# An antibody Fv against a Bacillota DUF4258 protein

## The starting design and how it sat

The starting design was an antibody Fv modelled against a DUF4258 domain-containing protein from Bacillota. Every structure here was computed, and every gain, loss or lack of change is an estimate rather than a measurement. Numbering is sequential along each chain.

Target: MLFDIDDIRRALQEDNIQWSGHVLTRMQQREIKVKDVIKCVLSGEIIEYYSSDYPFPSCLIAGRCDNDKVLHVVCSLGEGNVWMITAYYPNTNEWLEDFKTRRR

Starting design: VH: EVQLQQSGPELVKPGASVKVSCKASGYTFTDYDIYWVKQSHGKSLEWIGYIDPYDGVTSYNQKFKGKATLTVDKSSSTAFMHLNSLTSEDSAVYYCARALSLRVRAFAYWGQGTSVTVSS VL: DIVLTQSPASLAVSLGQRATISCKASQSLFWSGASSLNWYQQKPGQPPKLLIYAASQLQSAIPARFSGSGSGTDFTLNIHPVQEEDAATYYCQQSFSDPQTFGGGTKLEIK

A model of the two together, with the target as the first chain:
Amino acid sequence: MLFDIDDIRRALQEDNIQWSGHVLTRMQQREIKVKDVIKCVLSGEIIEYYSSDYPFPSCLIAGRCDNDKVLHVVCSLGEGNVWMITAYYPNTNEWLEDFKTRRR
Amino acid sequence: EVQLQQSGPELVKPGASVKVSCKASGYTFTDYDIYWVKQSHGKSLEWIGYIDPYDGVTSYNQKFKGKATLTVDKSSSTAFMHLNSLTSEDSAVYYCARALSLRVRAFAYWGQGTSVTVSS
Amino acid sequence: DIVLTQSPASLAVSLGQRATISCKASQSLFWSGASSLNWYQQKPGQPPKLLIYAASQLQSAIPARFSGSGSGTDFTLNIHPVQEEDAATYYCQQSFSDPQTFGGGTKLEIK
């Protein structure tokens, strides 16, 4: 049983979003702000699921942030919280121009 | 199957540099960090740092800042660790490793190790 | 840096008996429903092999005689029944925060 983007957005609306020092460090290195991650989740869609992640399944969200830039956010949903795992700006070396389809 | 294949042993003089390679196969190279670990003979393991092949961001153990430099070549799916200004303290086996998953950062996959010996 | 203290430094266990190895962390490793404490086996001339992740989760292809327990700061690796091929050095490792750190190791010998 997989969650959908609305499940994630409900947890976000309830301020049940959790950050680790690791994810915040990665965001700083990539010049990604908390507001960008939130905008991505609110505007975006789940493009991949990682259902075997422990202890909670995780997913990749593609969405837009400031300046109409696309952001990728990886997070888990569990125990009523969204747990942020990583975030990055996709590029066309690894993704097609829609930033939702892997270049293979 | 995920595999990490490291370059062969190195015998070098003090003050020299060495570049250890770690070629990854069996998975999408840019999706996972490559970690590096040092093990001096008969001693425990020391975490050196990691590189994210996606965009080259790195994190280093403070102990190894200035000693180790991590890079990747995406086209060959190969990670590199450069050790400079070698001394006998740098003699060790060096491993590359990959985590089990994006969320579980236990090292499920290891290279076979590269022995670096610094001798006068 | 999070310090991991393993005990004992070495132990000898008779074939078929139980080996118990302790790892204590200098701070809690619990976040997001799991404790990020992992266990490795290492034999001479080989890289470490992951046995247990997230304190108690058995890695694929690892025999069920290996088990992990604990949460927060106090963790235990159990091997029961001990077999001859279990002679090795065992390390705990925390993957909770950077820099990740390892315990000092425990050498297991079979009597």

Heavy-chain CDR-H1 and CDR-H2 set aspartates against target R26, R30 and R102. CDR-H3 reached target H22, the D53–P55 loop and I85 on a strand. Light-chain CDR-L1 lay against target W83, and CDR-L2 against target Y54. A script chose the edits, applying each trial to the best design so far, called the working design.

## The target arginines and the light-chain rim

Trial 1 made heavy-chain D52→A in CDR-H2, where the aspartate had formed salt bridges with target R26 and R30. The result was a predicted gain, and the edit entered the working design. Alanine only grazed target R30, while heavy-chain Y54 settled against target P90 and N91 and lost its hydrogen bond to the target Y89 backbone. Heavy-chain D33 and D55 already paired with those arginines, so another carboxylate may have cost more in desolvation and repulsion than it returned.

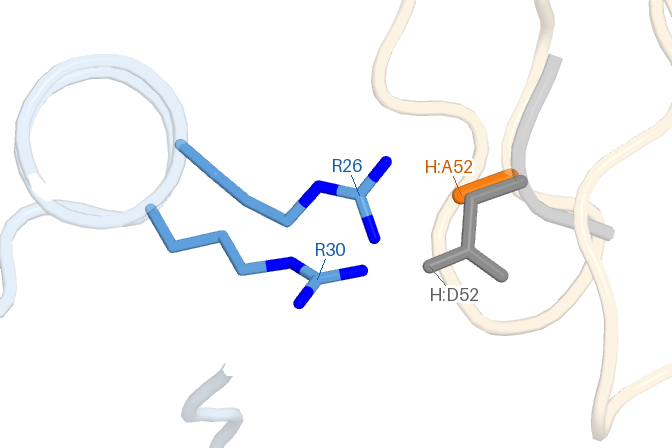
Heavy-chain D52→A beside target R26 and R30, with the old side chain gray, the new one orange and target residues blue. These views use one predicted model apiece and draw its polar contacts as dashes; the text counts only contacts that most of the models share.

Trial 2 combined heavy-chain D33→S + L102→F. The aspartate had paired with target R26, and the leucine had touched target V74. The variant ranked lower and was dropped. Serine scarcely reached target R26, and phenylalanine lay against target Y50 instead of V74. Losing the salt bridge was a plausible cause, though the bulkier ring could have contributed.

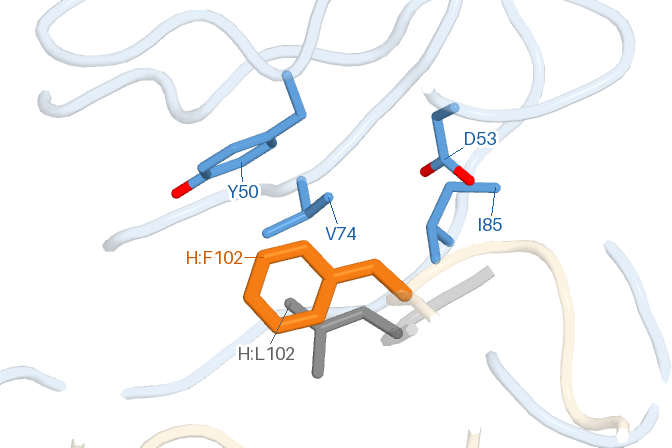
Heavy-chain L102→F with target Y50, D53, V74 and I85.

Trial 3 tested light-chain G33→F in CDR-L1, where glycine had only brushed target P55, F56 and E79. Predicted affinity held about level, so glycine stayed. The ring met target F56, E79 and W83, but heavy-chain R103 lost its contacts with the target D53–P55 loop. The changes may have offset each other.

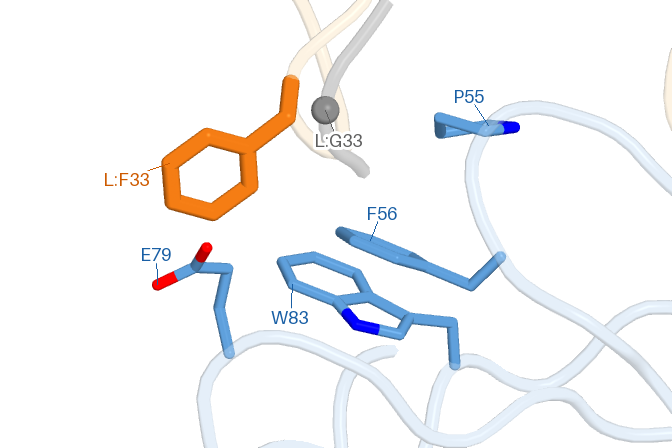
Light-chain G33→F among target P55, F56, E79 and W83.

Trial 4 made light-chain S32→M + Q57→N. The serine had rested against target W83, and the glutamine had hydrogen-bonded to target Y54. A large predicted loss ruled the pair out. Methionine added contact with target F56 and asparagine kept the bond, yet heavy-chain Y50, S101 and R103 lost hydrogen bonds to target R26, D53 and Y54, respectively. Either edit might have shifted how the Fv sat.

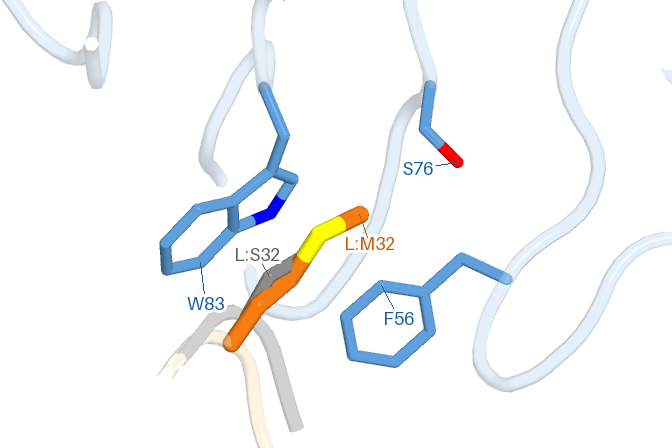
Light-chain S32→M near target F56, S76 and W83.

Trial 5 paired heavy-chain D31→Y + Y54→I. The aspartate had bridged to target R102. The tyrosine had lain against target Y88, P90, N91 and E94, hydrogen-bonding to N91. This was computed to be strongly unfavorable and was discarded. The new tyrosine hydrogen-bonded to target Y50 and R102, while isoleucine retained only target Y88. Giving up both a charge pair and a broad ring with a polar tip probably hurt, in unknown shares.

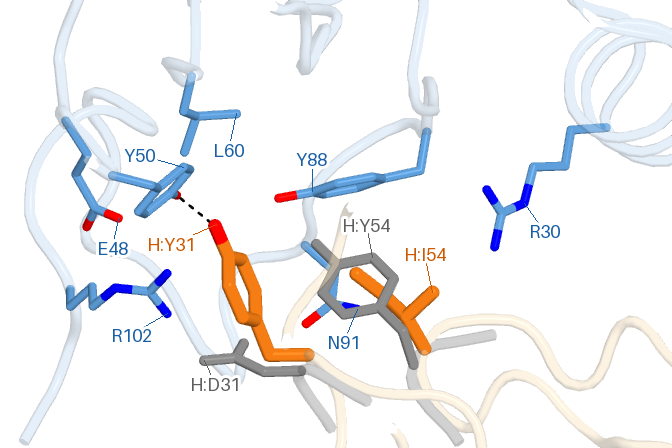
Heavy-chain D31→Y + Y54→I with target Y50, Y88, N91 and R102.

Trial 6 introduced light-chain S35→D + S36→E in CDR-L1, where neither serine had made lasting target contact. The variant ranked higher and became the working design. Neither new residue held a contact either, and heavy-chain R103 drew away from the target D53–P55 loop. The contacts did not explain the gain, though longer-range electrostatics or a change in loop shape might.

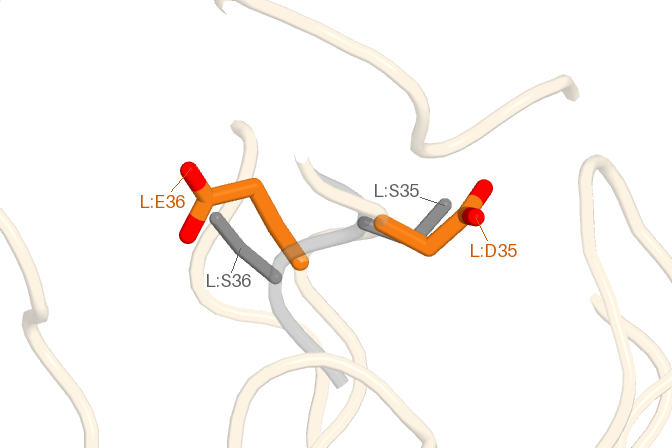
Light-chain S35→D + S36→E, with no target residue close enough to draw.

## Around target H22, Y54 and the helix

Trial 7 made heavy-chain R105→N + light-chain W31→M. The CDR-H3 arginine had leaned on target H22 and hydrogen-bonded to it, and the CDR-L1 tryptophan had covered target S20 and W83. Predicted affinity fell steeply, and both edits were dropped. Asparagine made no lasting contact, methionine kept only target S20, and light-chain D98 lost its bond to target H22. The smaller side chains probably left this surface poorly covered, despite new contacts elsewhere.

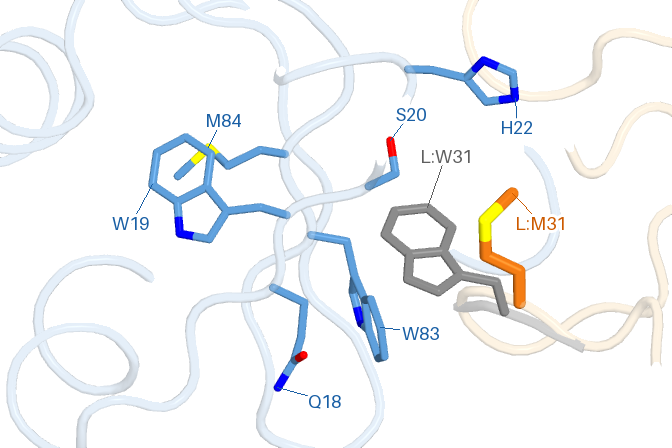
Light-chain W31→M near target S20, H22 and W83.

Trial 8 tried light-chain Y53→L, at a framework position touching target Y54. The ranking was essentially unchanged, and the edit was not kept. Leucine still touched target Y54, suggesting that this contact did not need an aromatic ring.

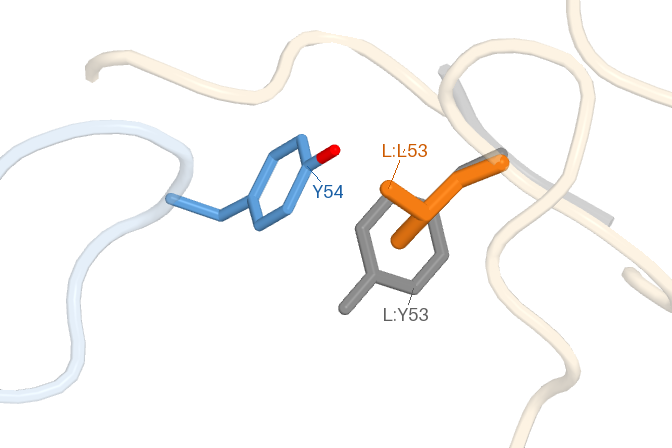
Light-chain Y53→L beside target Y54.

Trial 9 combined heavy-chain S59→H + light-chain Y53→V. The CDR-H2 serine had skimmed target Q29, and the tyrosine had touched target Y54. The pair was computed to be about neutral, leaving the working design as it was. Histidine reached target T25, while valine lost steady contact. Either both contacts mattered little or their effects cancelled.

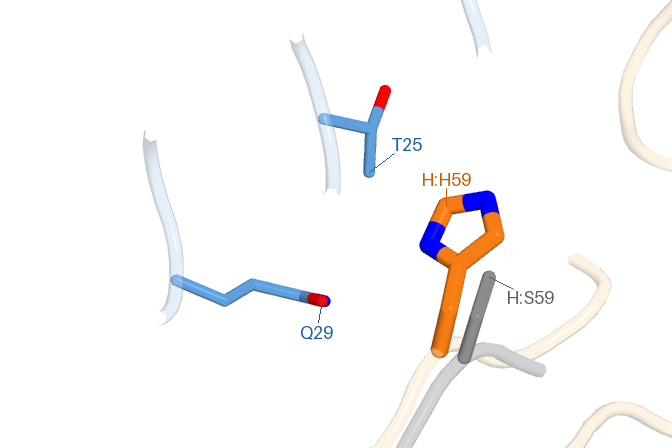
Heavy-chain S59→H with target T25 and Q29.

Trial 10 made heavy-chain D55→Y + light-chain D98→S. The former had paired with target R30, and the latter, in CDR-L3, had hydrogen-bonded to target H22. The variant ranked far lower and was set aside. It could not be placed reliably on the target, so no new contacts could be read. One or both carboxylates may have helped fix the binding orientation.

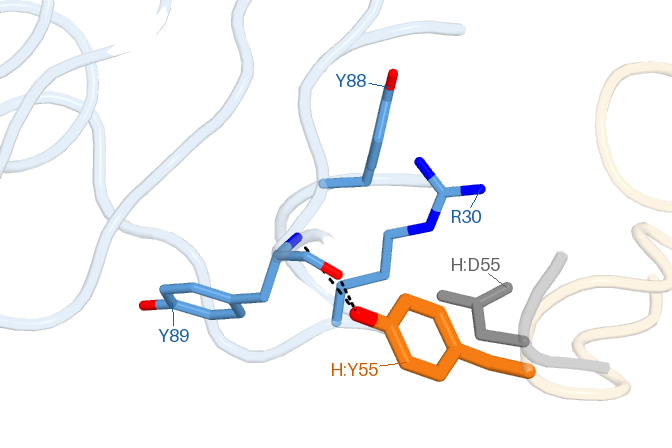
Heavy-chain D55→Y with target R30, Y88 and Y89.

Trial 11 changed CDR-H3 with heavy-chain R103→D + R105→F. These arginines had contacted target I85 and H22, respectively. The predicted loss was large, and neither edit was kept. The aspartate sat close to target D53, where like charges would be expected to repel. Phenylalanine still touched target H22 but could not supply the hydrogen bond, so either edit could have been costly.

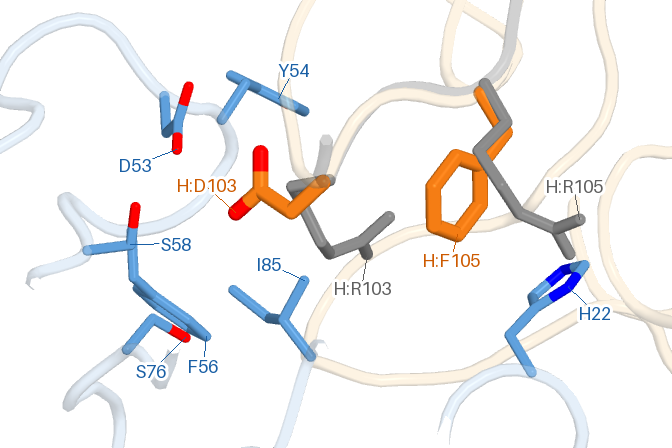
Heavy-chain R103→D + R105→F near target H22, D53 and I85.

Trial 12 tested heavy-chain V57→I + L102→I. The valine had rested against target Q29 and R30, and the leucine against target V74. Predicted affinity hardly moved, and the working design stood. Heavy-chain I57 also reached target R26, which heavy-chain Y50 no longer lay against, while heavy-chain I102 only grazed target I85 and T86. These conservative swaps seemed to redistribute contact without adding much.

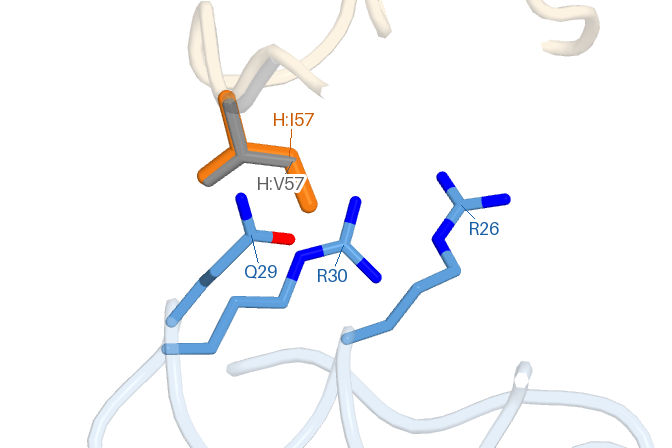
Heavy-chain V57→I against target R26, Q29 and R30.

Trial 13 made heavy-chain D33→Y + light-chain D98→L, replacing the partners of target R26 and H22, respectively. This was computed to be highly unfavorable and went no further. No dependable binding arrangement emerged. Light-chain D98 had also been replaced in trial 10, which suggested a role in positioning the Fv, but each time a salt-bridging aspartate had gone with it.

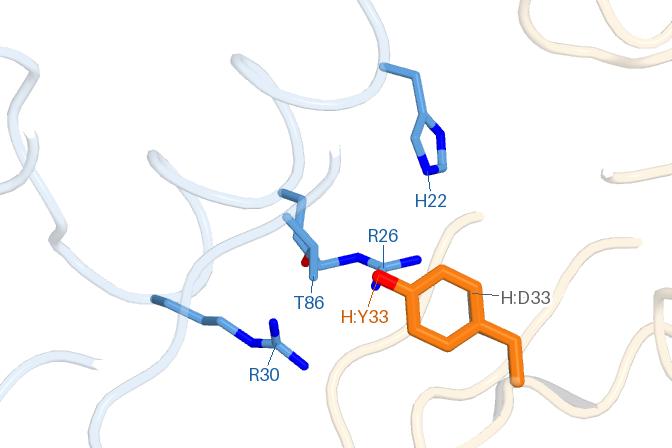
Heavy-chain D33→Y laid onto the working design's pose, with target H22, R26, R30 and T86.

## CDR-L1 and the heavy-chain loops

Trial 14 introduced light-chain S32→D + A34→K, where the small originals had touched target W83 and P55, respectively. Predicted affinity dropped sharply, so the originals stayed. Aspartate hydrogen-bonded to target S76, lysine lay against target Y54, and heavy-chain R103 paired with target D53. However, heavy-chain T30, D31 and V104 lost contacts with target E94, R102 and Y54, respectively. Larger, charged residues here may have displaced the Fv.

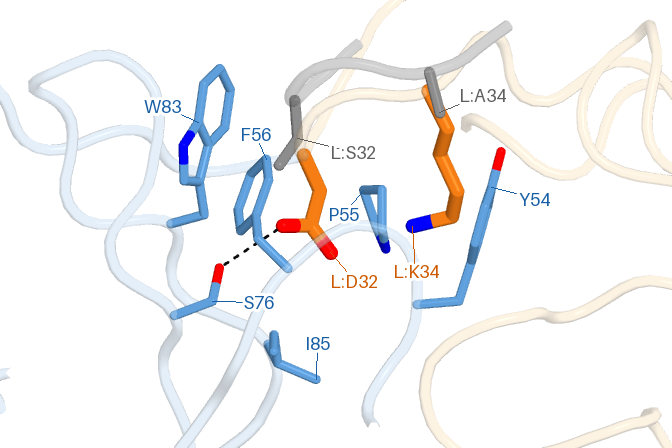
Light-chain S32→D + A34→K near target Y54, P55, S76 and W83.

Trial 15 paired heavy-chain D33→Q + light-chain W31→Y. The aspartate had bridged to target R26, and the tryptophan had covered target S20 and W83. The pair ranked much lower and was discarded. Tyrosine kept both contacts and added a hydrogen bond to the target S20 backbone, whereas glutamine hardly met target R26. The missing charge pair was the likelier cause, consistent with trials 2 and 13, although no trial isolated it.

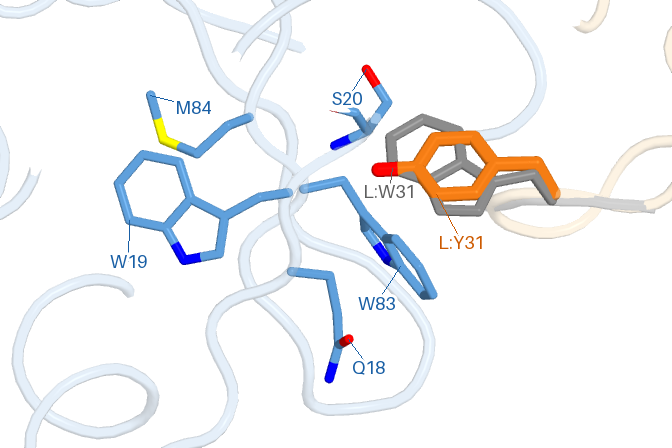
Light-chain W31→Y with target Q18, W19, S20 and W83.

Trial 16 made heavy-chain R105→S + light-chain G33→V. The arginine had bonded to target H22, and the glycine had brushed target P55 and F56. A large predicted loss followed, and the working design was retained. Serine held no target contact. Valine met target P55, F56 and E79, while light-chain A34 lost target P55. Since phenylalanine had been tolerated in place of this glycine, removing the arginine was the stronger suspect, though branched valine might also have strained the loop.

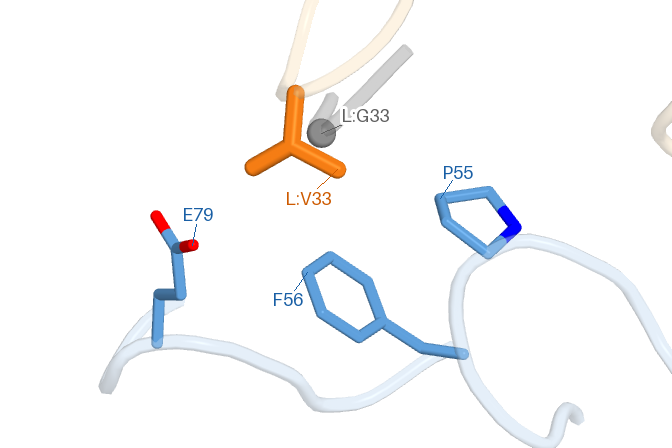
Light-chain G33→V beside target P55, F56 and E79.

Trial 17 combined heavy-chain V57→Y + R103→G. The valine had touched target Q29 and R30, and the arginine target I85. The edits were computed to be unfavorable and were not adopted. Tyrosine kept the valine's contacts and hydrogen-bonded to the target Q29 backbone. Glycine bonded through its backbone to target D53 but left I85. Lost side-chain contact and a looser CDR-H3 may have outweighed the new bonds.

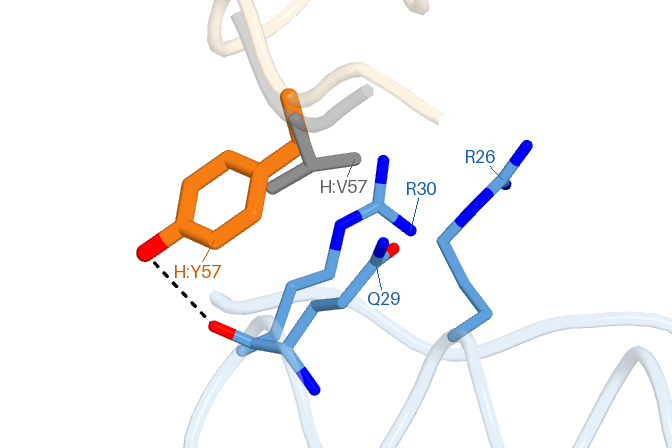
Heavy-chain V57→Y against target R26, Q29 and R30.

Trial 18 made heavy-chain T58→N + light-chain P99→V. The CDR-H2 threonine had hydrogen-bonded through its backbone to target Q29, and the CDR-L3 proline had made no lasting contact. Predicted affinity rose, and both edits were carried forward. Asparagine kept the backbone bond, and valine stayed off the target. Their neighbors gained contacts: heavy-chain V57 with target R26, heavy-chain S59 by a hydrogen bond to target Q29, and light-chain D98 with target T25. The loops may have settled more closely against the helix, though neither edit could be credited alone.

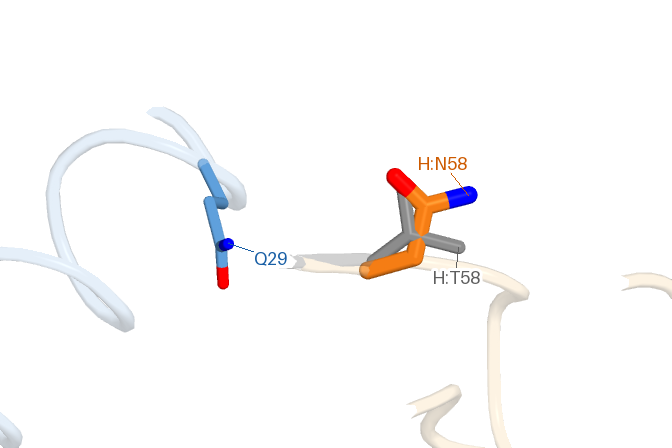
Heavy-chain T58→N beside target Q29.

## The resulting complex

The best design carried heavy-chain D52→A + T58→N and light-chain S35→D + S36→E + P99→V. It ranked far higher than the start, and its interface was predicted with confidence.

Final design: VH: EVQLQQSGPELVKPGASVKVSCKASGYTFTDYDIYWVKQSHGKSLEWIGYIAPYDGVNSYNQKFKGKATLTVDKSSSTAFMHLNSLTSEDSAVYYCARALSLRVRAFAYWGQGTSVTVSS VL: DIVLTQSPASLAVSLGQRATISCKASQSLFWSGADELNWYQQKPGQPPKLLIYAASQLQSAIPARFSGSGSGTDFTLNIHPVQEEDAATYYCQQSFSDVQTFGGGTKLEIK

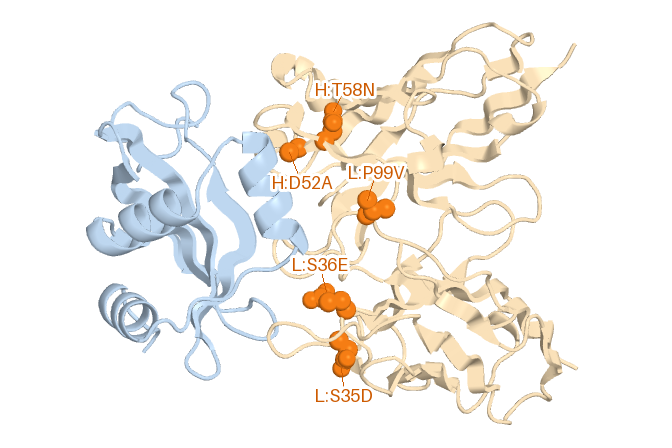
The whole final complex, with the target pale blue, the binder pale orange and side chains that differ from the start as orange spheres.

## What this target wants from a binder

The predictions favored carboxylates at heavy-chain D31, D33 and D55, facing target R102, R26 and R30, with a small, neutral alanine at heavy-chain 52. They also favored long, hydrogen-bonding heavy-chain R105 and acidic light-chain D98 at target H22. Broad rings suited heavy-chain Y54, against target Y88, N91 and E94, and light-chain W31, against target S20 and W83. Most of these preferences were inferred from paired edits.

The models argued against an acid at heavy-chain 103 near target D53, and against larger or charged residues at light-chain 32 and 34. Light-chain 33 and 53 were more tolerant. Extra contacts at an edited residue did not reliably raise predicted affinity. The favored changes kept the main polar and aromatic contacts while thinning the acidic cluster and adjusting nearby loop positions, including light-chain 35, 36 and 99, which had no steady contact with the target.